# Minibinder substitutions against a Euryarchaeota archaeon cupin domain-containing protein

Target sequence: MKKVQIPSVTRLSDVKTQICDDGIETDFVSTEVWDLGLYFMEPGMTTIVFSTEEKDDGTADEWYGWAYEFYYIVQGEFTVWYSRDADKLRKKRAKSLVLREGDVASYPPNWKYMVQNTGKIPGSFFWGKTKPRQGVKVRLIPPKRIIR

Starting minibinder, 76 residues: GKRKLTMAERDAKMARALAQVKIHLKDMHGEDVTKVVTKVRTPDDTQLELTDSKGNIWLLELDKDGKVFLQLIKRA

A model of the two together, with the target as the first chain:
């Protein structure tokens, strides 16, 4: 029998924030079902290539398994590229969407993505991501390998 | 086995992280960093204590795994 979960509040000032090469990540909530957080990016910064494809072909920087993701744009302007071909993403030769303050972007499974702050000011977005089915082992950039 | 960062690589990573944090604190909290004190500097842990213009104290830490974190540890 699982413990009863109770509602909670996570305040930004109380969250341990991670400083990444391409931005600043604040992780508010992580459950067995989803992760929720904020991401801050300076103009021109580009995320790693990440994949929500059913199988990991190894070409994305991270593979999350079959997962849904969304952004809500808190501030700034972003461009998201999507493709099943990581090389097209890195060369910015893939289909794209422009995201502006107040927009919601919906990221279905079965794609690779790359996101850039293409605005002129620091940008931020609230994000949510589902977890894949139990037993799927995702591939993330390892903590001990954050050297490039 | 995984490769550990050298002390020089750790110093460089923390310098870049500090630069990002200064921008972040200014943009998101309206505060300048007014003081930086090294509290810990070892192969497994580097800690900088930052004071901002309101007197808040922040911890900027590079852990043994190469992850960098920022945390408010004292409110003014």
């Amino acid at each position: 029998m699982k413990k009863v979960q109770i509602p909670s509040v996570t305040r930004l000032s109380d969250v341990k924030t991670q400083i990444c090469d391409d931005g600043i990540e604040t992780d508010f909530v992580s459950t067995e079902v989803w992760d929720l957080g904020l991401y801050f990016m300076e103009p021109g910064m580009t995320t790693i290539v990440f994949s929500t494809e059913e199988k990991d072909d190894g070409t994305a920087d991270e593979w999350y398994g079959w997962a849904y993701e969304f952004y809500y744009i808190v501030q700034g302007e972003f461009t998201v590229w999507y493709s099943r071909d990581a090389d097209k993403l890195r060369k910015k030769r893939a289909k794209s969407l422009v995201l502006r303050e107040g927009d919601v972007a919906s990221y279905p499974p079965n794609w690779k993505y790359m996101v850039q702050n293409t605005g002129k000011i620091p940008g931020s977005f609230f994000w949510g991501k589902t977890k894949p089915r139990q037993g799927v082992k995702v591939r993330l950039i390892p903590p001990k390998r954050i050297i490039r | 086995g995984k490769r550990k960062l050298t002390m020089a690589e750790r110093d460089a990573k923390m310098a870049r992280a500090l630069a990002q944090v200064k921008i972040h604190l200014k943009d998101m909290h309206g505060e300048d960093v007014t003081k930086v004190v090294t509290k810990v500097r070892t192969p497994d842990d580097t800690q900088l204590e930052l004071t901002d213009s309101k007197g808040n104290i922040w911890l900027l830490e590079l852990d043994k795994d190469g992850k960098v974190f920022l945390q408010l540890i004292k409110r003014a």

The starting binder met the target with a strand and a helix. On its strand 4, V68 and L70 formed backbone hydrogen bonds with target I19 and T17, while its helix 1 lay across target I19, I24, F40, E42 and P122.

All structures and outcomes here are computed predictions, with no experimental test behind them. Each candidate was made from the parent sequence, meaning the best design at that point.

## L60F and L70M

Binder L60, in strand 3, grazed target I19, and L70 paired with the backbone of target T17. If tested, L60F with L70M should come out far behind the parent sequence. The candidate could not be placed reliably on the target. Reshaped side chains may have disturbed the sheet that presented the pairing strand.

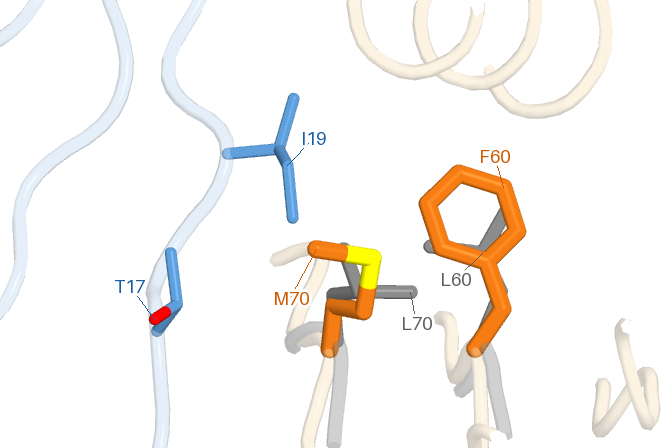
L70M and L60F near target T17 and I19, with old side chains gray, new ones orange and target residues blue. These views use one predicted model apiece and draw its polar contacts as dashes; some don't hold up in repeat predictions, and the text doesn't count them.

## Q20L and L70I

Binder Q20 rested against target I19 and hydrogen-bonded to the C20 backbone, while L70 paired with target T17. The predicted effect of Q20L with L70I was to reduce binding relative to the parent sequence. No dependable binding mode emerged. Leucine cannot make glutamine's side-chain hydrogen bond, although either substitution could have been responsible.

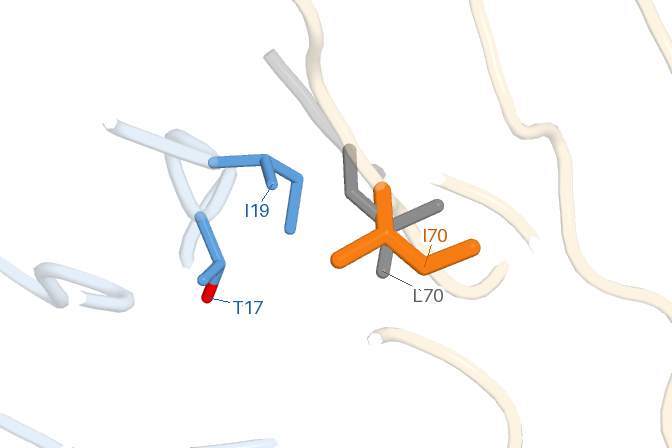
L70I beside target T17 and I19.

## K2I, R16F and Q20T

Binder K2 and R16 had no persistent target partners, whereas Q20 engaged target I19 and C20. For K2I, R16F and Q20T together, modelled binding worsened greatly. The docking was uncertain. Threonine may have been too short for those contacts, and its branched side chain tends to suit helices poorly.

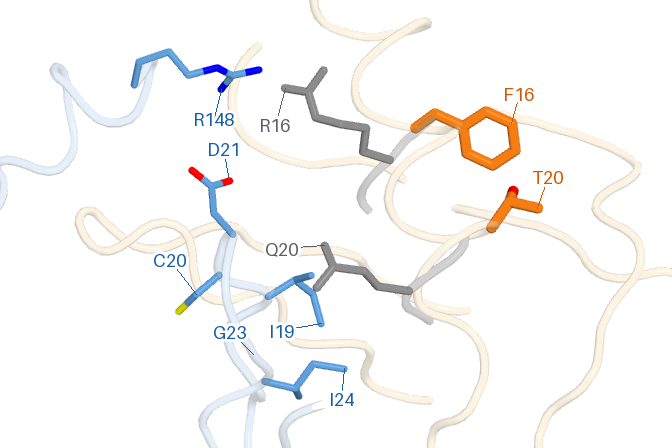
Q20T and R16F overlaid on the parent pose, near target I19, C20, D21 and I24.

## A17G and H24K

In binder helix 1, A17 brushed target I19 and H24 sat against target I24 and F40. The A17G and H24K candidate had much lower predicted affinity than the parent sequence. Its position was unresolved. Glycine may have loosened the helix, and lysine would have brought a charge to a hydrophobic patch.

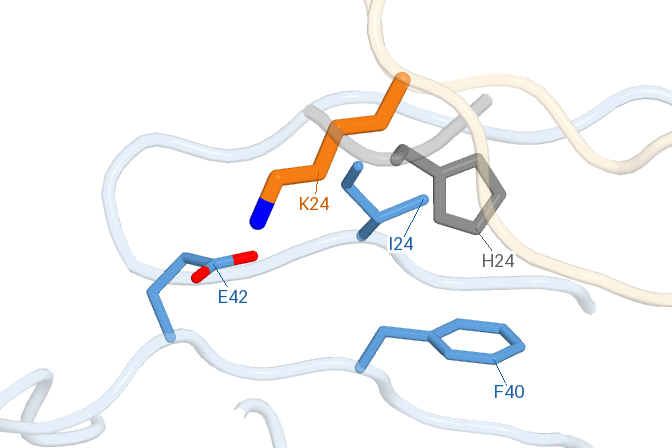
H24K overlaid on the parent pose, with target I24, F40 and E42.

## K13Q and K64R

Neither binder K13, in helix 1, nor K64, in a loop, touched the target consistently. In a test, K13Q with K64R would be expected to trail the parent sequence. Q13 reached target I146, while R64 still had no regular partner. These contacts did not explain the decline.

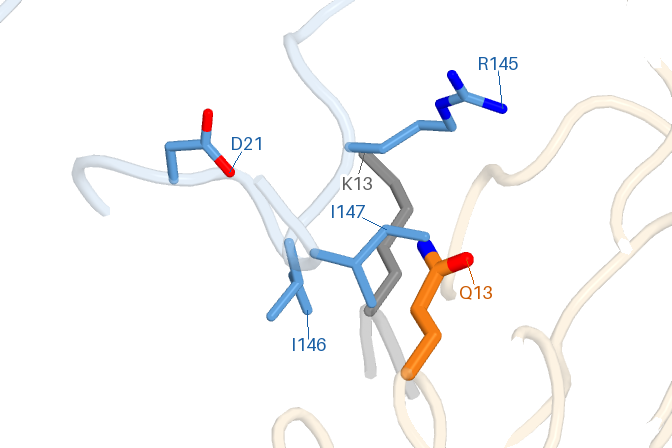
K13Q with target D21, R145, I146 and I147.

## M28L and L72H

Binder M28 leaned on target F40, and L72 just reached target S13. Relative to the parent sequence, M28L with L72H reduced computed binding. Both new residues kept the same partners, leaving the cause unclear. Leucine may have fitted the aromatic ring less well than flexible methionine.

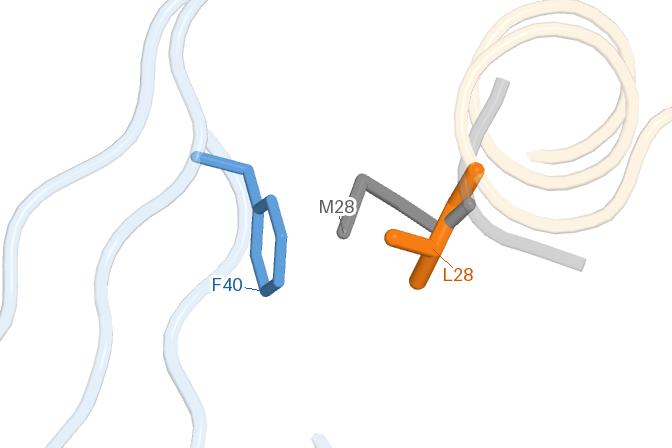
M28L beside target F40.

## D65I, V68H and F69T

Binder D65 skimmed target P143, V68 paired with and packed against target I19, and F69 covered target K16 and Q18. The predicted consequence of D65I, V68H and F69T was much weaker binding. No reliable complex was obtained, plausibly because the pairing strand had traded hydrophobic side chains for more polar ones.

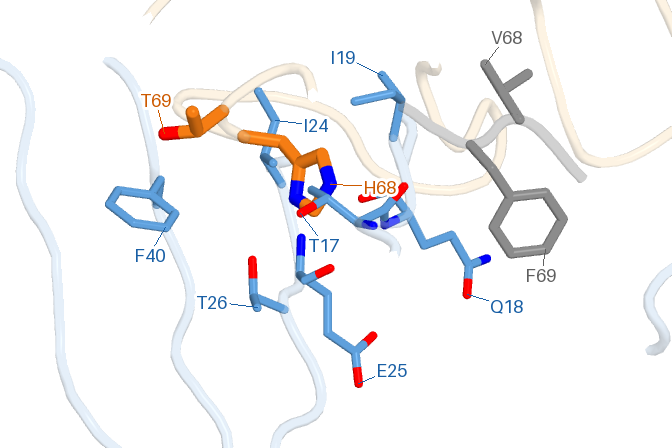
V68H and F69T overlaid on the parent pose, near target T17, Q18, I19 and F40.

## K13Y, V68N and F69Q

Binder K13 lacked a steady partner, while V68 and F69 lay along target K16, Q18 and I19. With K13Y, V68N and F69Q, modelled affinity was far below that of the parent sequence, which was still the starting design. The binding geometry was uncertain. Polar amides probably replaced valine and phenylalanine poorly, both for packing and for holding a strand.

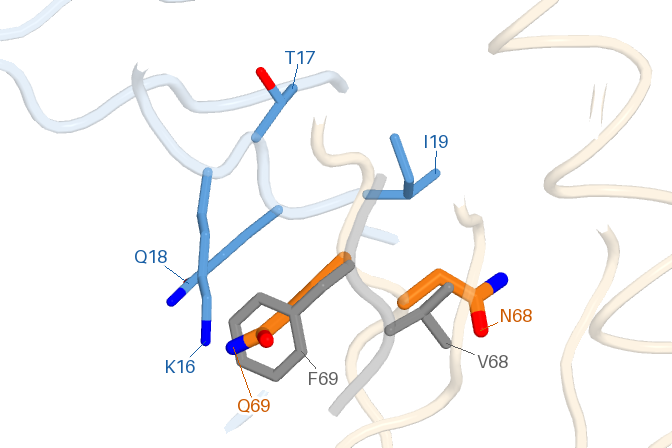
V68N and F69Q along target K16, T17, Q18 and I19.

## H24L, L60V and K67Y

Binder H24 contacted target I24 and F40. L60 lightly touched target I19, as K67 did target Q18 and P143. If tested, H24L, L60V and K67Y should together fall behind the parent sequence. With no trustworthy placement, the loss could not be traced to a particular contact.

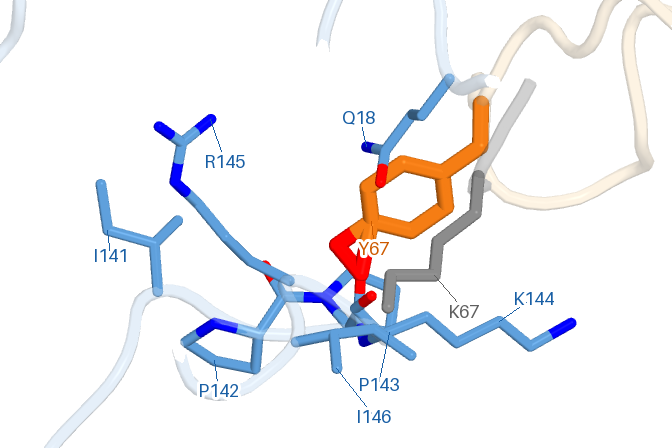
K67Y near target Q18 and the stretch from I141 to I146.

## K2R, R3A and H24M

Binder K2 had no lasting contact, R3 grazed target K144 and I147, and H24 lay on target I24 and F40. K2R, R3A and H24M were predicted to improve binding greatly, and this candidate became the parent sequence.

The binder shifted on the target. M24 kept histidine's partners, R2 brushed target K144 and R145, and A3 brushed R145. Binder I23 and D27 gained packing against target F40. D27 also hydrogen-bonded to target Q75 and no longer sat near the like charge of target E42, while binder R75 lost its hydrogen bond to target S13. Flexible, nonpolar methionine may have let the helix settle better on the hydrophobic patch, though its contribution was not isolated.

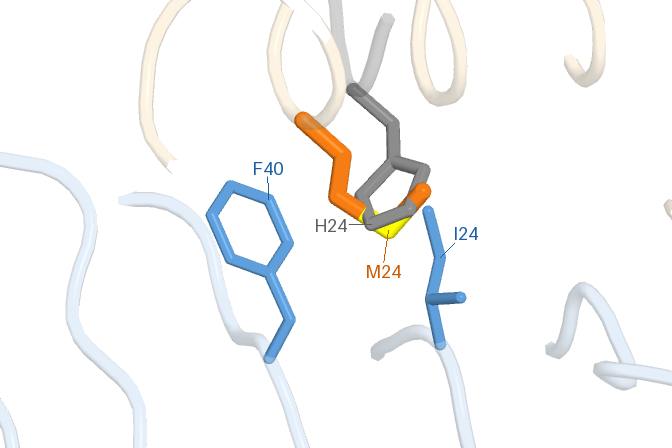
H24M against target I24 and F40.

## E9V and K67E

In the new parent sequence, binder E9 rested on target I146 and K67 on target P143. With E9V and K67E, computed binding worsened sharply. The candidate had no well-defined placement. The native side chains may have helped to hold this flank of the target, but their roles could not be separated.

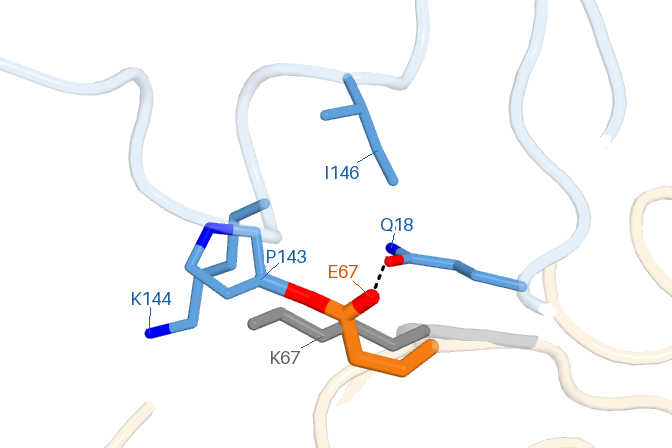
K67E near target Q18, P143, K144 and I146.

## Q20M and M24Y

Binder Q20 still contacted target I19 and the C20 backbone, and M24 covered target I24 and F40. The Q20M and M24Y candidate had higher predicted affinity than the parent sequence, and both substitutions were carried forward.

M20 gave up the hydrogen bond but spread across target I19, G23 and I24, while Y24 stayed on target I24 and F40. Binder R16 gained a hydrogen bond to the target D21 backbone, and H29 met target L12 and S13. Binder M28 lost contact with target L38, as did W58 with target L12. Broader nonpolar coverage probably outweighed these losses. Methionine's reach might explain the contrast with leucine and threonine at position 20, although none was tried alone.

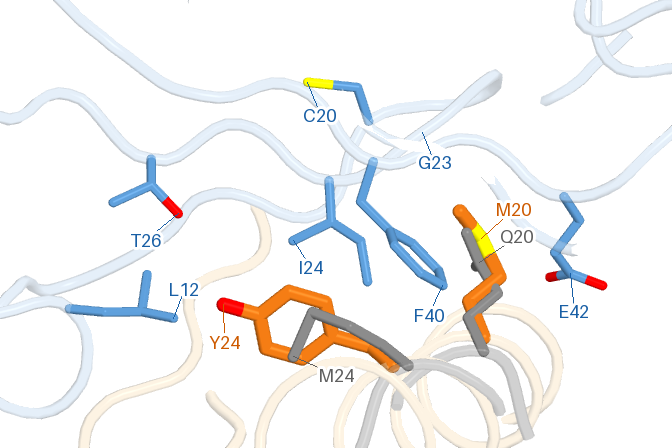
Q20M and M24Y among target C20, G23, I24 and F40.

## Y24T and D27M

Binder Y24 lay against target I24 and F40, while D27 touched F40 and hydrogen-bonded to target Q75. A test of Y24T with D27M should put it far behind the parent sequence. No convincing arrangement was found. Threonine probably covered too little of the patch, and methionine could not have kept aspartate's hydrogen bond.

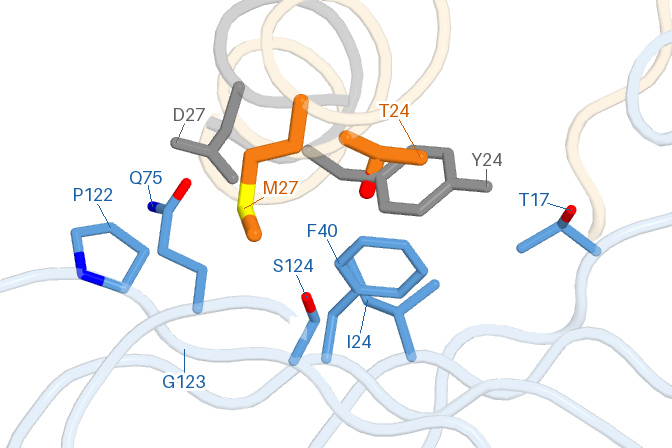
D27M and Y24T near target I24, F40, Q75 and P122.

## D27T and H29F

Binder D27 engaged target F40 and Q75, and H29 sat against target L12 and S13. The modelled effect of D27T with H29F was to improve binding, making this candidate the parent sequence.

T27 packed against target F40 and P122 without the Q75 hydrogen bond, and F29 kept histidine's partners. Binder R16 gained a salt bridge with target D21, M20 reached target M45, and M28 reached target S124. Removing a charge beside F40, offering L12 a more hydrophobic ring, or both, may have helped. The Q75 bond appeared dispensable.

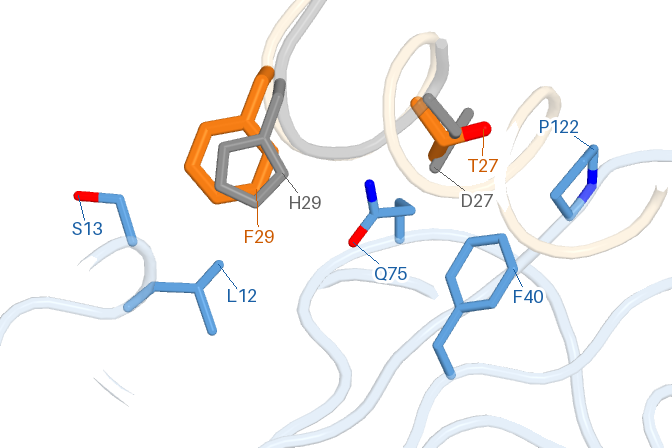
D27T and H29F with target L12, S13, F40, Q75 and P122.

## Y24D, D65S and F69L

Binder Y24 covered target I24 and F40, D65 had no stable contact, and F69 lay over target K16 and Q18. For Y24D, D65S and F69L, the predicted result was a large loss of binding. The docking was unreliable. Losing aromatic surface on both helix and strand, and placing a carboxylate at the hydrophobic patch, were plausible causes.

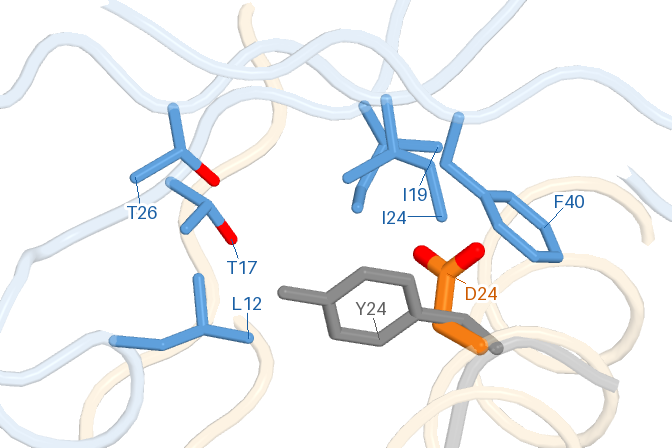
Y24D overlaid on the parent pose, near target I19, I24, T26 and F40.

## V21L and Y24R

Binder V21 pressed against target I19, and Y24 against target I24 and F40. With V21L and Y24R, computed affinity was much lower than for the parent sequence.

L21 left I19 and only grazed target I24, while R24 retained tyrosine's partners. Binder K13 gained a salt bridge with target D21 and W58 met target S13, but binder M20, M28 and F29 lost target M45, L12 and S13, respectively. A charge on the hydrophobic patch or extra bulk at position 21 may have unseated the helix.

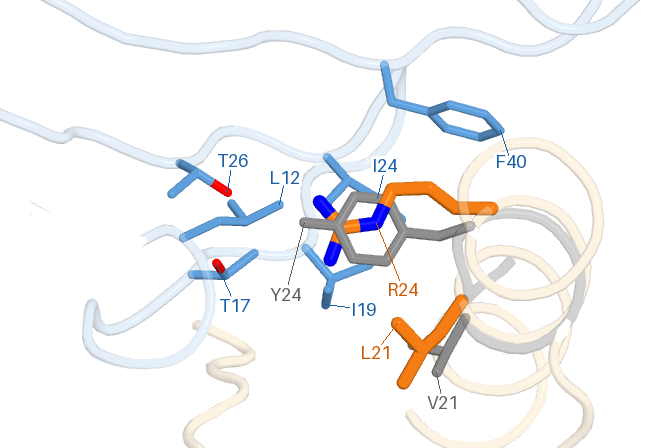
Y24R and V21L near target L12, I19, I24 and F40.

## Final design and target preferences

The best design was the candidate that added D27T and H29F. It differed from the start by K2R, R3A, Q20M, H24Y, D27T and H29F, and was predicted to bind far better, with a confidently modelled interface.

Final sequence: GRAKLTMAERDAKMARALAMVKIYLKTMFGEDVTKVVTKVRTPDDTQLELTDSKGNIWLLELDKDGKVFLQLIKRA

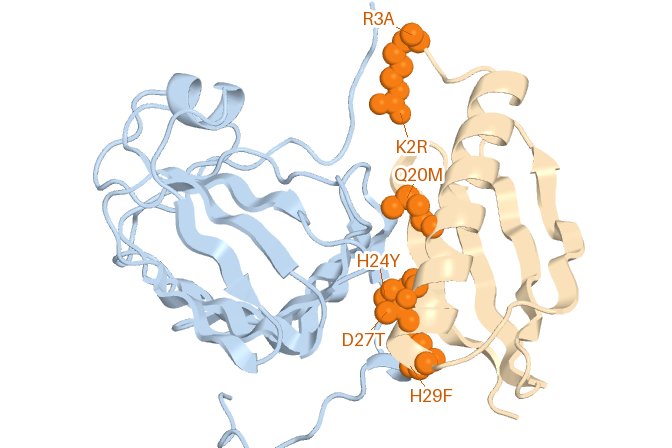
The final complex, with the target pale blue, the binder pale orange and side chains that differ from the start as orange spheres.

The predictions favored a largely nonpolar helix face over target I19, I24 and F40. On the binder, that meant long, flexible methionines at 20 and 28, compact A17 and V21, and a sizeable uncharged residue at 24, either tyrosine or methionine. Binder I23 and neutral T27 covered target F40 and P122, and aromatic F29 covered target L12 and S13.

They also favored keeping binder V68, F69 and L70 as a hydrophobic strand running along target K16 to I19. Salt bridges suited the rim, where binder R16 met target D21 and R75 met target D14.

The changes to avoid, on these predictions, were charged or short side chains at binder position 24, polar replacements at 68 and 69, and glycine at 17. Hydrophobicity alone was no guarantee, since candidates with leucine at 20, 21, 24, 28 or 69 all fell behind. Every candidate combined substitutions, so each single-position preference remains an inference.